A binder to this site on hydrogenase 3 maturation protease faced a problem of mixed chemistry. The surface was largely helical, with hydrophobic side chains lying among charged ones, so a nanobody had to cover the first kind without depriving the second of water or a partner. All structures and effects on binding described here were computed, not measured, and may be mistaken.

The target's sequence was: MTGVIFTVGNSLMGDDGAGPLLAELLEANPAAGWSVIDGGATPENVMHCVRAENPDRVLLIDAADMQLPPGTVCRIEEADVAKQFLITTHAIPLDILIASLRETVPLVTFVGIQPAVVTFYGEMTPSVKAGVEGLHRSLIQETNPDDLPTVAERHEEKSVTEV

The starting nanobody was: QVQLQESGGGLVQAGGSLRLSCAASGTSDYILRMGWYRQAPGKEREFVATIALFGFTNYADSVKGRFTISRDNAKNTVYLQMNSLKPEDTAVYYCAVRVKKAGWGSPPEDYWGQGTQVTVSS

Here is the predicted structure of the unmutated complex.
């Protein structure tokens, strides 16, 4: 199984740099079976690079407001969007990007990293940085991305612990 | 409802060229993929060429180097430039598109044209 980790975000915009930071960490310390392509703020411009690798799987990594504690890393599913847990700020609809990837990639997984504040910010917050570093460690340790909790599962866990 | 209007078919001598066009109307959604398929008499429909929203193309081996697919996203139109035509290229050519509404819960849908005849005489 070969995979591509495809990151999205702007490294100059605080927590929106979560994806690019992951790409930087993977360039320095790669995860076995994964290559990394940093899509930056315009991932559509590098789609050809992803397709040229002909991967079995793509992990699309982006900062996403999932209404969860900062730094939380989740797998994002259609059900999570239907419950309006997800608010995105990117110009291109990520669902269109994902649908385009799925034309040739058998398995495309969207992974979100919760920013601390859904505002413009100059430096990445420590909680988001810790979340990115945790995701990087799990990928190096060959943890199955399907074991990441979904957004809905995290919200159910949050409700239980608040009682 | 998505409507597909094919044009450009006809009769041509071997070695000649034709340009097929297919315009998609009735949607403001994204067209993820546009393509051409063909069916000769007595044969199953076969893939010819596709072009994706972001420009990635794919061709059947039998047409590589002779056919060129392109799209105009502003007009929602796909073109197939067919050069060096051979009698075995004779078929009905069908336009097909895959359309996606923006929104995570909206699956892509496929639509097909009615076909245009291409006949290559020897």
């Amino acid at each position: 199984m070969t995979g591509v980790i495809f990151t999205v975000g702007n490294s100059l915009m605080g927590d929106d740099g979560a994806g690019p930071l992951l790409a930087e960490l993977l360039e320095a310390n790669p995860a076995a079976g994964w290559s990394v392509i940093d899509g930056g703020a315009t991932p559509e411009n590098v789609m050809h690079c992803v397709r040229a690798e002909n991967p079995d799987r793509v992990l699309l990594i982006d900062a996403a407001d999932m209404q969860l504690p900062p730094g939380t890393v989740c797998r994002i599913e259609e059900a999570d969007v239907a419950k309006q847990f997800l608010i995105t700020t990117h110009a291109i609809p990520l669902d269109i990007l994902i649908a385009s990837l799925r034309e040739t990639v058998p398995l495309v997984t969207f992974v979100g990293i919760q920013p601390a504040v859904v505002t413009f910010y100059g430096e990445m917050t420590p909680s988001v940085k810790a979340g990115v570093e945790g995701l990087h460690r799990s990928l190096i340790q060959e943890t199955n991305p399907d074991d990441l909790p979904t957004v809905a599962e995290r919200h159910e866990e949050k409700s239980v612990t608040e009682v | 409802q998505v409507q597909l209007q094919e044009s450009g078919g006809g009769l041509v001598q071997a070695g000649g060229s034709l340009r097929l066009s297919c315009a998609a109307s009735g949607t403001s959604d994204y067209i993820l993929r546009m393509g051409w398929y063909r069916q000769a008499p007595g044969k199953e429909r076969e893939f010819v060429a596709t072009i994706a929203l972001f420009g990635f193309t794919n061709y059947a081996d039998s047409v590589k180097g002779r056919f060129t697919i392109s799209r105009d996203n502003a007009k929602n139109t796909v073109y197939l430039q067919m050069n060096s035509l051979k009698p075995e290229d004779t078929a009905v050519y069908y336009c097909a598109v895959r359309v996606k509404k923006a929104g995570w819960g909206s699956p892509p849908e496929d639509y097909w044209g009615q076909g245009t005849q291409v006949t290559v005489s020897s």

Residues were numbered sequentially along each chain, not by an antibody scheme. In the binder's CDR1, Tyr30 lay against the target's Pro93 and Ile96, and Arg33 formed a salt bridge with its Glu103. CDR2 offered two aromatic rings, Phe54 and Phe56. In CDR3, Lys100 paired with the target's Asp95, while Trp104 covered its Val81, Leu94, Ile98 and Phe110. Each mutant of the binder was made from, and compared with, the best design so far, the incumbent.

The first mutant had lysine in place of Asn58 and glutamate in place of Pro108, neither of which had made steady contact. It was more likely to bind, by the model, and became the incumbent. Lys58 reached the target's Thr104, and the binder's Leu32, Arg33 and Phe56 gained contacts. Glu108 sat near the target's Glu103, a normally unfavorable pairing of like charges. Neither mutation could be credited alone.

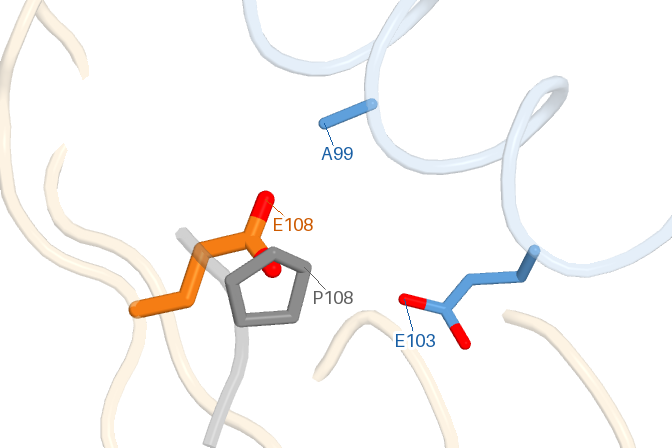
Glutamate in place of Pro108, near the target's Ala99 and Glu103, with the old side chain gray, the new one orange and target residues blue. Here and below, any dashes link polar atoms that lie close in one sampled model; the text follows the consensus of the predictions, so the two can differ.

Phenylalanine was then put in place of Lys100, which had bridged to the target's Asp95 and leaned on Ile96 and Ala99. By the score, this mutant was far inferior, and it had no reliable pose. A ring could supply hydrophobic surface but no charge, so the lost salt bridge was a likely cause.

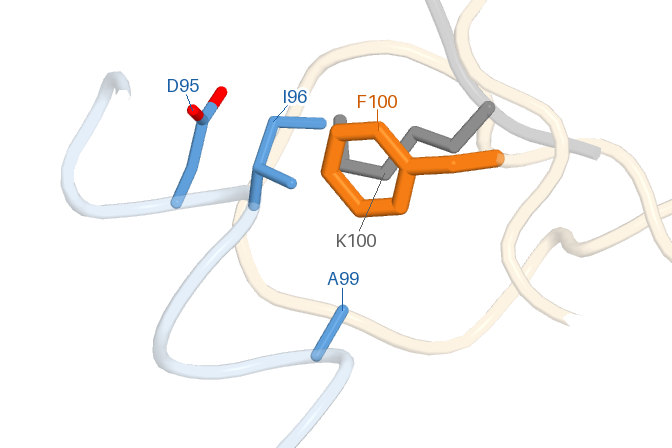
Phenylalanine in place of Lys100, with the target's Asp95, Ile96 and Ala99.

Another mutant combined serine in place of Leu53, which had grazed the target's Ile96 and Ser100, with tryptophan in place of Ala102, a neighbor of its Pro93. The model judged it much less likely to bind and could not place it with confidence. Crowding by the indole or loss of the leucine might have been responsible.

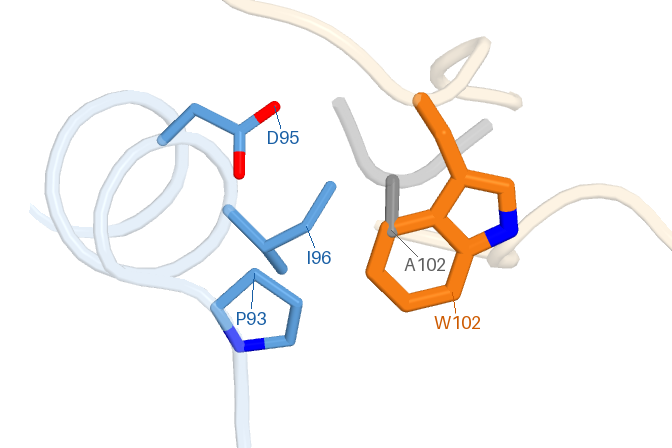
Tryptophan in place of Ala102, with the target's Pro93, Asp95 and Ile96.

The incumbent's Phe56 rested against the target's Met47, Val50, Arg51, Leu101 and Thr104. Isoleucine in its place gave a design inferior by the score. Only the contacts with Arg51 and Thr104 survived, suggesting that the shorter, branched side chain could not reach the hydrophobic residues beyond them.

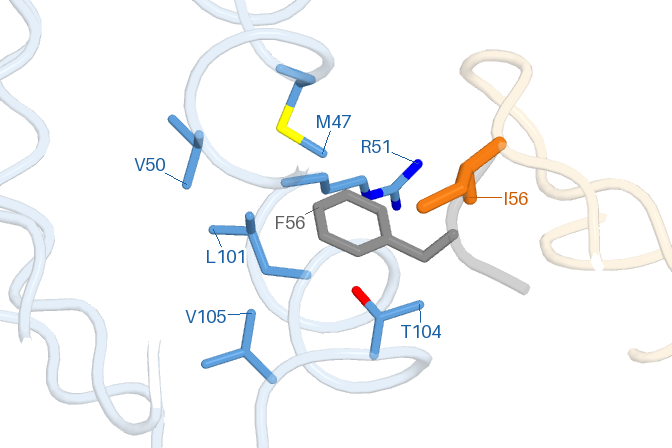
Isoleucine in place of Phe56, with the target's Met47, Val50, Arg51, Leu101 and Thr104.

Phenylalanine in place of Leu32 was paired with serine in place of Gly55. The leucine had met the target's Ile96, Ala99 and Ser100, and the glycine had just brushed Arg51. Binding became far less likely, by the model, and no dependable pose emerged. Both mutations added bulk, and either might have crowded the interface.

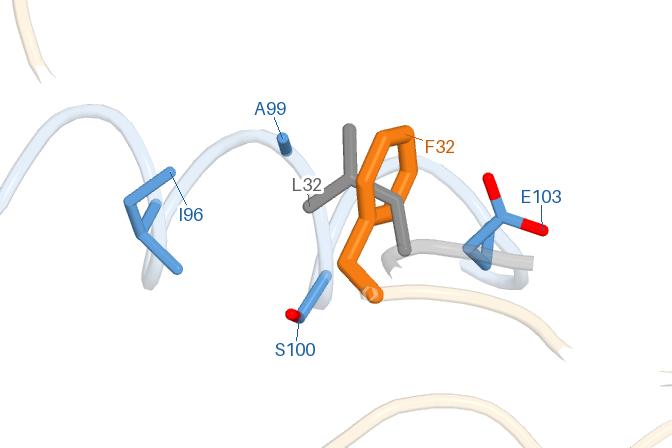
Phenylalanine in place of Leu32, with the target's Ile96, Ala99, Ser100 and Glu103.

Next came arginine in place of Phe56, the ring beside the target's Met47 and Arg51, and histidine in place of Gly105, which had lightly touched its Glu78. This mutant was far inferior by the score, with no trustworthy pose. A positive charge near Arg51 could have been repelled, although the histidine was also suspect.

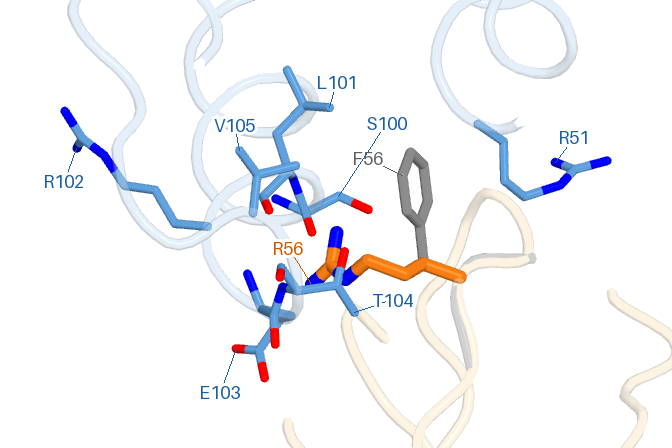
Arginine in place of Phe56, laid onto the earlier design's pose, with target residues including Arg51, Leu101 and Thr104.

Histidine in place of Arg33, the salt-bridge partner of the target's Glu103, was tried with proline in place of Gly105, at the fringe of its Glu78. The pair made binding much less likely, by the model, and left the pose uncertain. Histidine, shorter and mostly neutral, might have lost the bridge, or proline might have distorted CDR3.

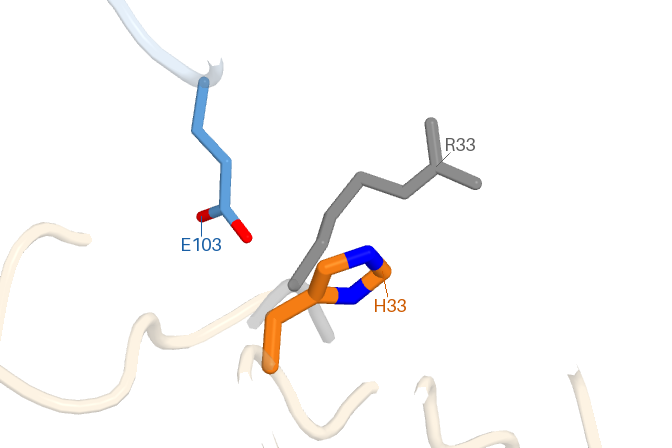
Histidine in place of Arg33, with the target's Glu103.

Serine in place of Phe56 altered the side chain that had spanned the target's Met47, Val50, Arg51, Leu101 and Thr104. The result was inferior by the score. Serine touched only Arg51, apparently giving up the ring's hydrophobic contacts with nothing in return.

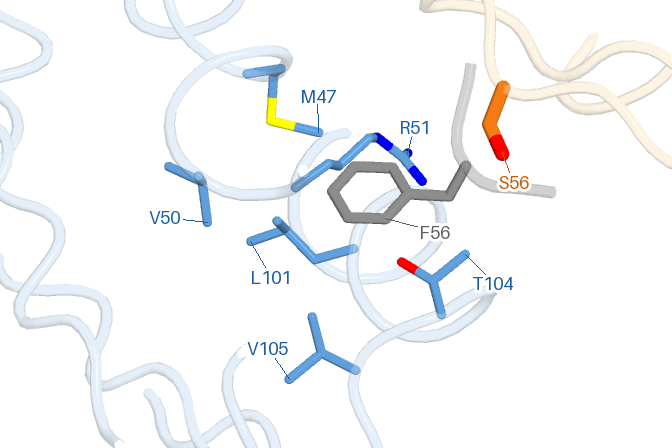
Serine in place of Phe56, with the target's Met47, Val50, Arg51, Leu101 and Thr104.

Histidine in place of Gly105, which had skimmed the target's Glu78, was also tested alone. By the model, the mutant was less likely to bind. The histidine met the target's Ala82, but the binder's Leu32, Phe54 and Phe56 lost touch with Ile96, Leu97 and Met47, respectively. Added bulk in CDR3 seemed to have shifted the other loops.

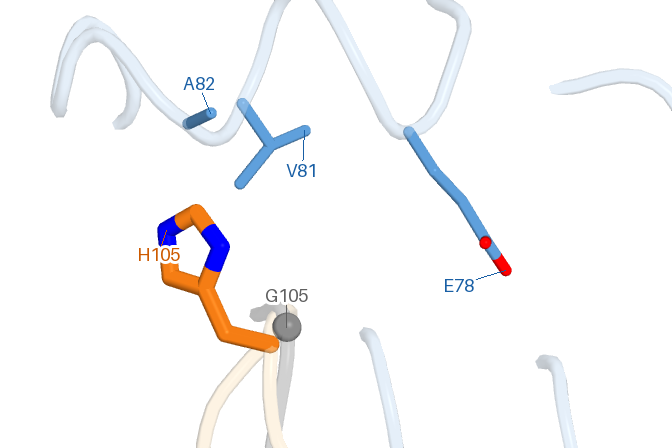
Histidine in place of Gly105, with the target's Glu78, Val81 and Ala82.

A further mutant carried threonine in place of Ser28, which had no steady contact, and glycine in place of Phe56, with its broad footprint around the target's Arg51. It was superior by the score and became the incumbent. Thr28 made no steady contact either, and Gly56 only grazed Arg51 and Thr104. However, the binder's Ala52 now met the target's Glu103, and Leu53 made backbone hydrogen bonds with Arg51 and Ser100, though Phe54 left Ser100. Glycine may have let CDR2 settle in a way that isoleucine and serine had not, but its effect was not separated from the threonine's.

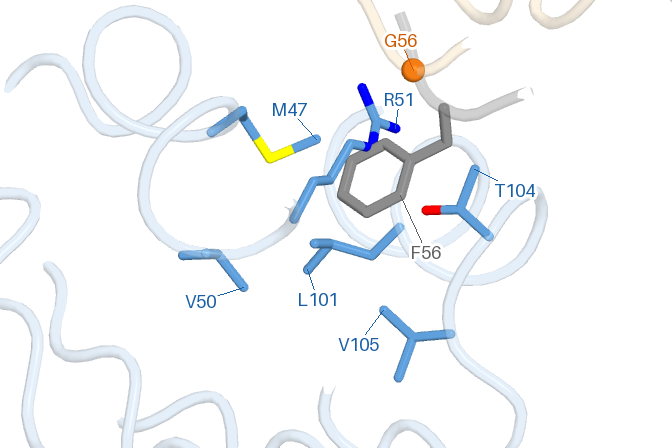
Glycine in place of Phe56, with the target's Met47, Val50, Arg51, Leu101 and Thr104.

Aspartate in place of Glu108 shortened the acid lying near the target's Glu103. The model found this mutant far less likely to bind and gave it no reliable pose. The contacts did not explain so large an effect from one methylene group.

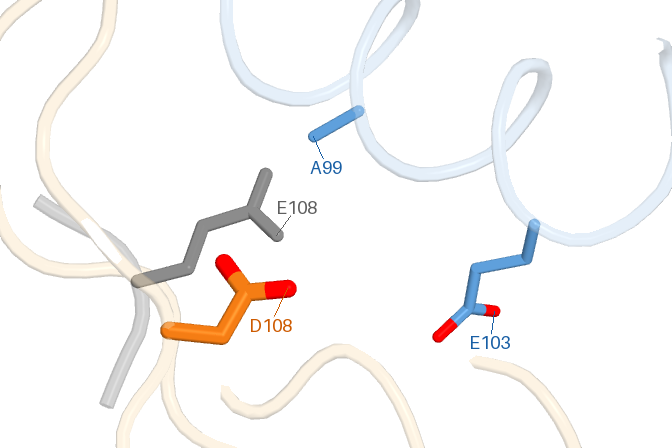
Aspartate in place of Glu108, with the target's Ala99 and Glu103.

Tyrosine was put in place of Arg33, which had both lain against the target's Glu103 and paired with its charge. The mutant was far inferior by the score. Tyrosine kept the contact but not the salt bridge. The binder's Phe54 regained Ser100, while Ala52's contact and Leu53's hydrogen bonds vanished. Mere contact with Glu103 appeared to be no substitute for charge pairing.

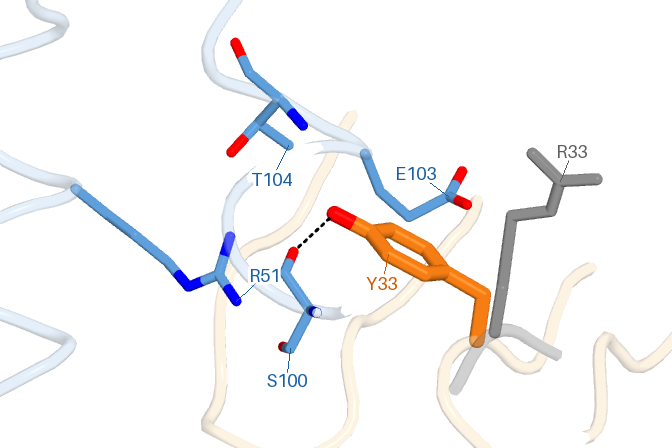
Tyrosine in place of Arg33, with the target's Arg51, Ser100, Glu103 and Thr104.

The binder's Phe54 covered the target's Glu44, Met47 and Ile92. With aspartate in its place, binding was much less likely, by the model. The aspartate still touched Met47, formed a salt bridge with Arg51 and hydrogen-bonded to the backbone of His48. Yet the binder's Arg33 now lay near the like charge of Arg51, and Ala52 and Leu53 lost their hold. The new polar bonds presumably could not repay the loss of hydrophobic burial.

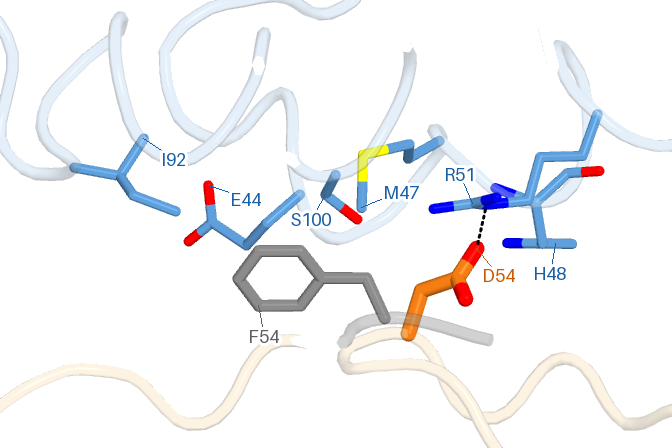
Aspartate in place of Phe54, with the target's Glu44, Met47, His48, Arg51 and Ile92.

Asparagine in place of Phe54, the ring over the target's Met47 and Ile92, was joined by proline in place of Gly105, near its Glu78. By the score the combination was far inferior, and its pose was unresolved. This fitted a need for the ring, but proline could also have been at fault.

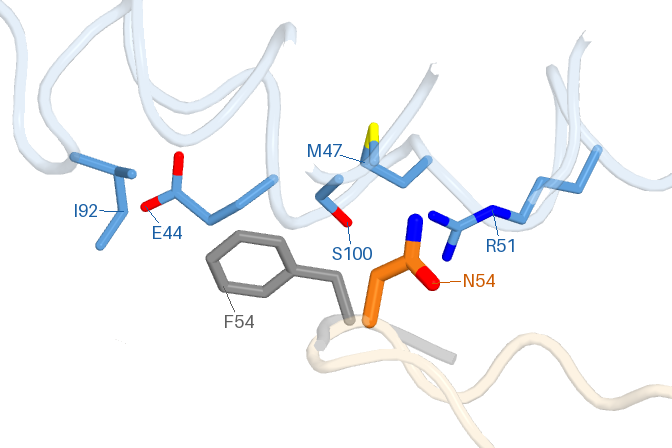
Asparagine in place of Phe54, laid onto the earlier design's pose, with the target's Glu44, Met47, Arg51, Ile92 and Ser100.

Both salt-bridging residues were changed in a mutant with tyrosine in place of Arg33, partner of the target's Glu103, and arginine in place of Lys100, partner of its Asp95. It was far less likely to bind, by the model. Arg100 kept Asp95 and Ile96 but lost Ala99, while Tyr33 again forfeited its bridge, with the same changes in CDR2. Since tyrosine alone had been very costly, little could be concluded about the arginine.

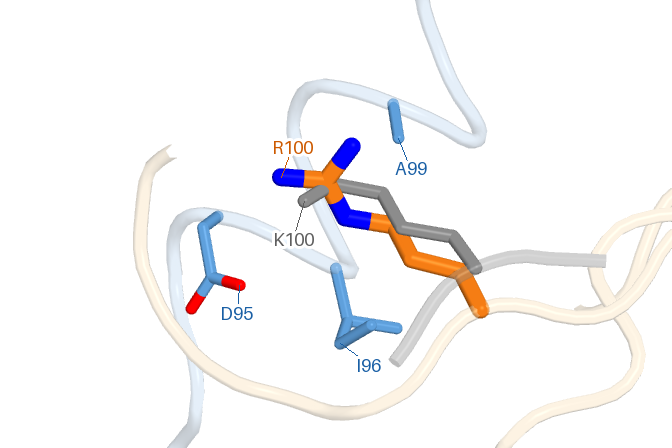
Arginine in place of Lys100, with the target's Asp95, Ile96 and Ala99.

Leucine in place of Ala52 enlarged a side chain that had touched the target's Glu103. The mutant was superior by the score and became the incumbent. Leu52 reached both Arg51 and Glu103, and the binder's Phe54 added Ile96 and Ser100. Leu53's hydrogen bonds disappeared, and Arg33 lay less snugly against Glu103 but kept its salt bridge. The leucine probably filled space along the hydrocarbon stems of the two charged target residues.

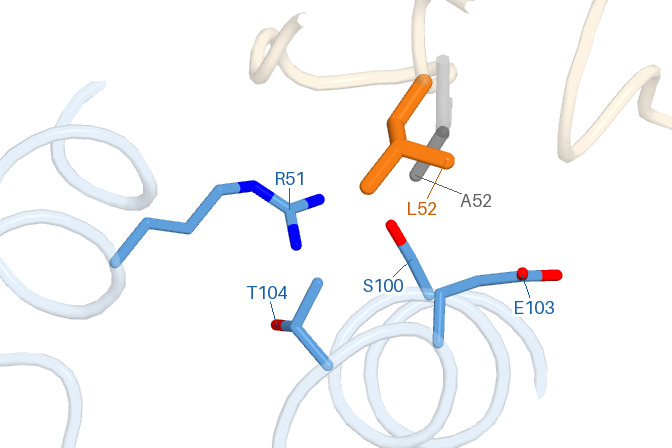
Leucine in place of Ala52, with the target's Arg51, Ser100, Glu103 and Thr104.

Proline was put in place of Leu32, which now contacted only the target's Ala99. The model made this mutant much less likely to bind, with no credible pose. Proline, which restricts the backbone and lacks an amide hydrogen, may have deformed CDR1 right beside Arg33.

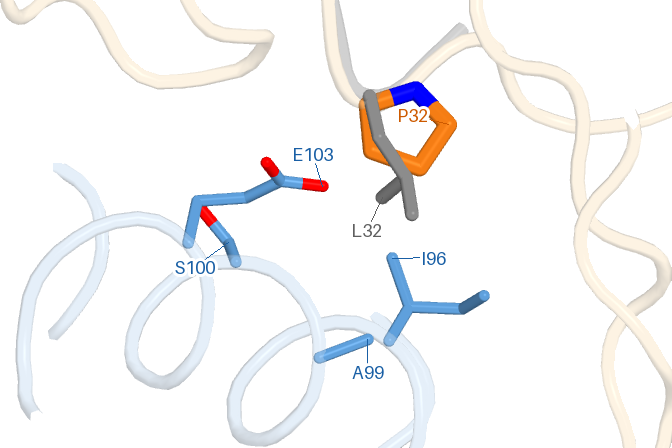
Proline in place of Leu32, with the target's Ile96, Ala99, Ser100 and Glu103.

Lysine in place of Leu32, beside the target's Ala99, was combined with valine in place of Phe54, which by then touched its Glu44, Met47, Ile92, Ile96, Leu97 and Ser100. The design was far inferior by the score and could not be placed reliably. Either a charge in hydrophobic surroundings or an underfilled patch could have accounted for this.

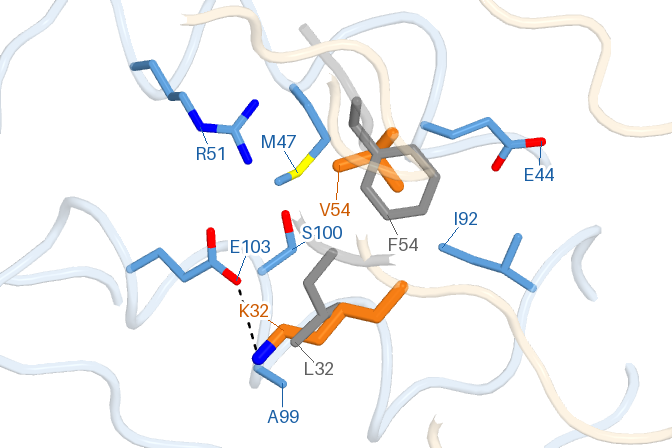
Valine in place of Phe54 and lysine in place of Leu32, with target residues including Met47, Ile92, Ala99 and Ser100.

The best design overall thus carried Thr28, Leu52, Gly56, Lys58 and Glu108. By the model, it was far more likely to bind than the starting nanobody, and its interface was predicted with confidence.

Its sequence was: QVQLQESGGGLVQAGGSLRLSCAASGTTDYILRMGWYRQAPGKEREFVATILLFGGTKYADSVKGRFTISRDNAKNTVYLQMNSLKPEDTAVYYCAVRVKKAGWGSPEEDYWGQGTQVTVSS

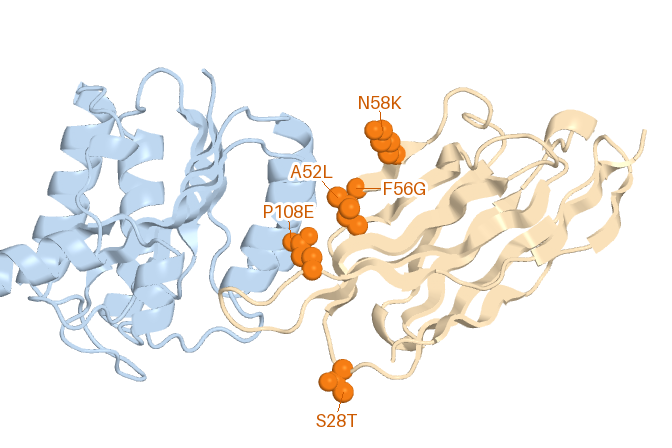
The final complex, with the target pale blue, the binder pale orange and the side chains that differed from the start as orange spheres.

The predictions favored a binder that met the target's acids with long, positively charged side chains, Arg33 for Glu103 and Lys100 for Asp95. They favored an aromatic ring at binder position 54 over the target's Met47, Ile92 and Leu97, and leucines at 32 and 52, against its Ala99 and Arg51 respectively. The binder's Tyr30 and Trp104 also carried the modelled interface, the latter covering the target's Val81, Leu94, Ile98 and Phe110, though neither was varied. Glycine suited binder positions 55 and 105, whose backbones finally hydrogen-bonded to the target's Arg51 and Glu78, and the best design also had glycine at 56. The changes to avoid, by the model, were neutral residues at 33 or 100, an acid at 54, proline at 32, histidine at 105, and aspartate in place of Glu108.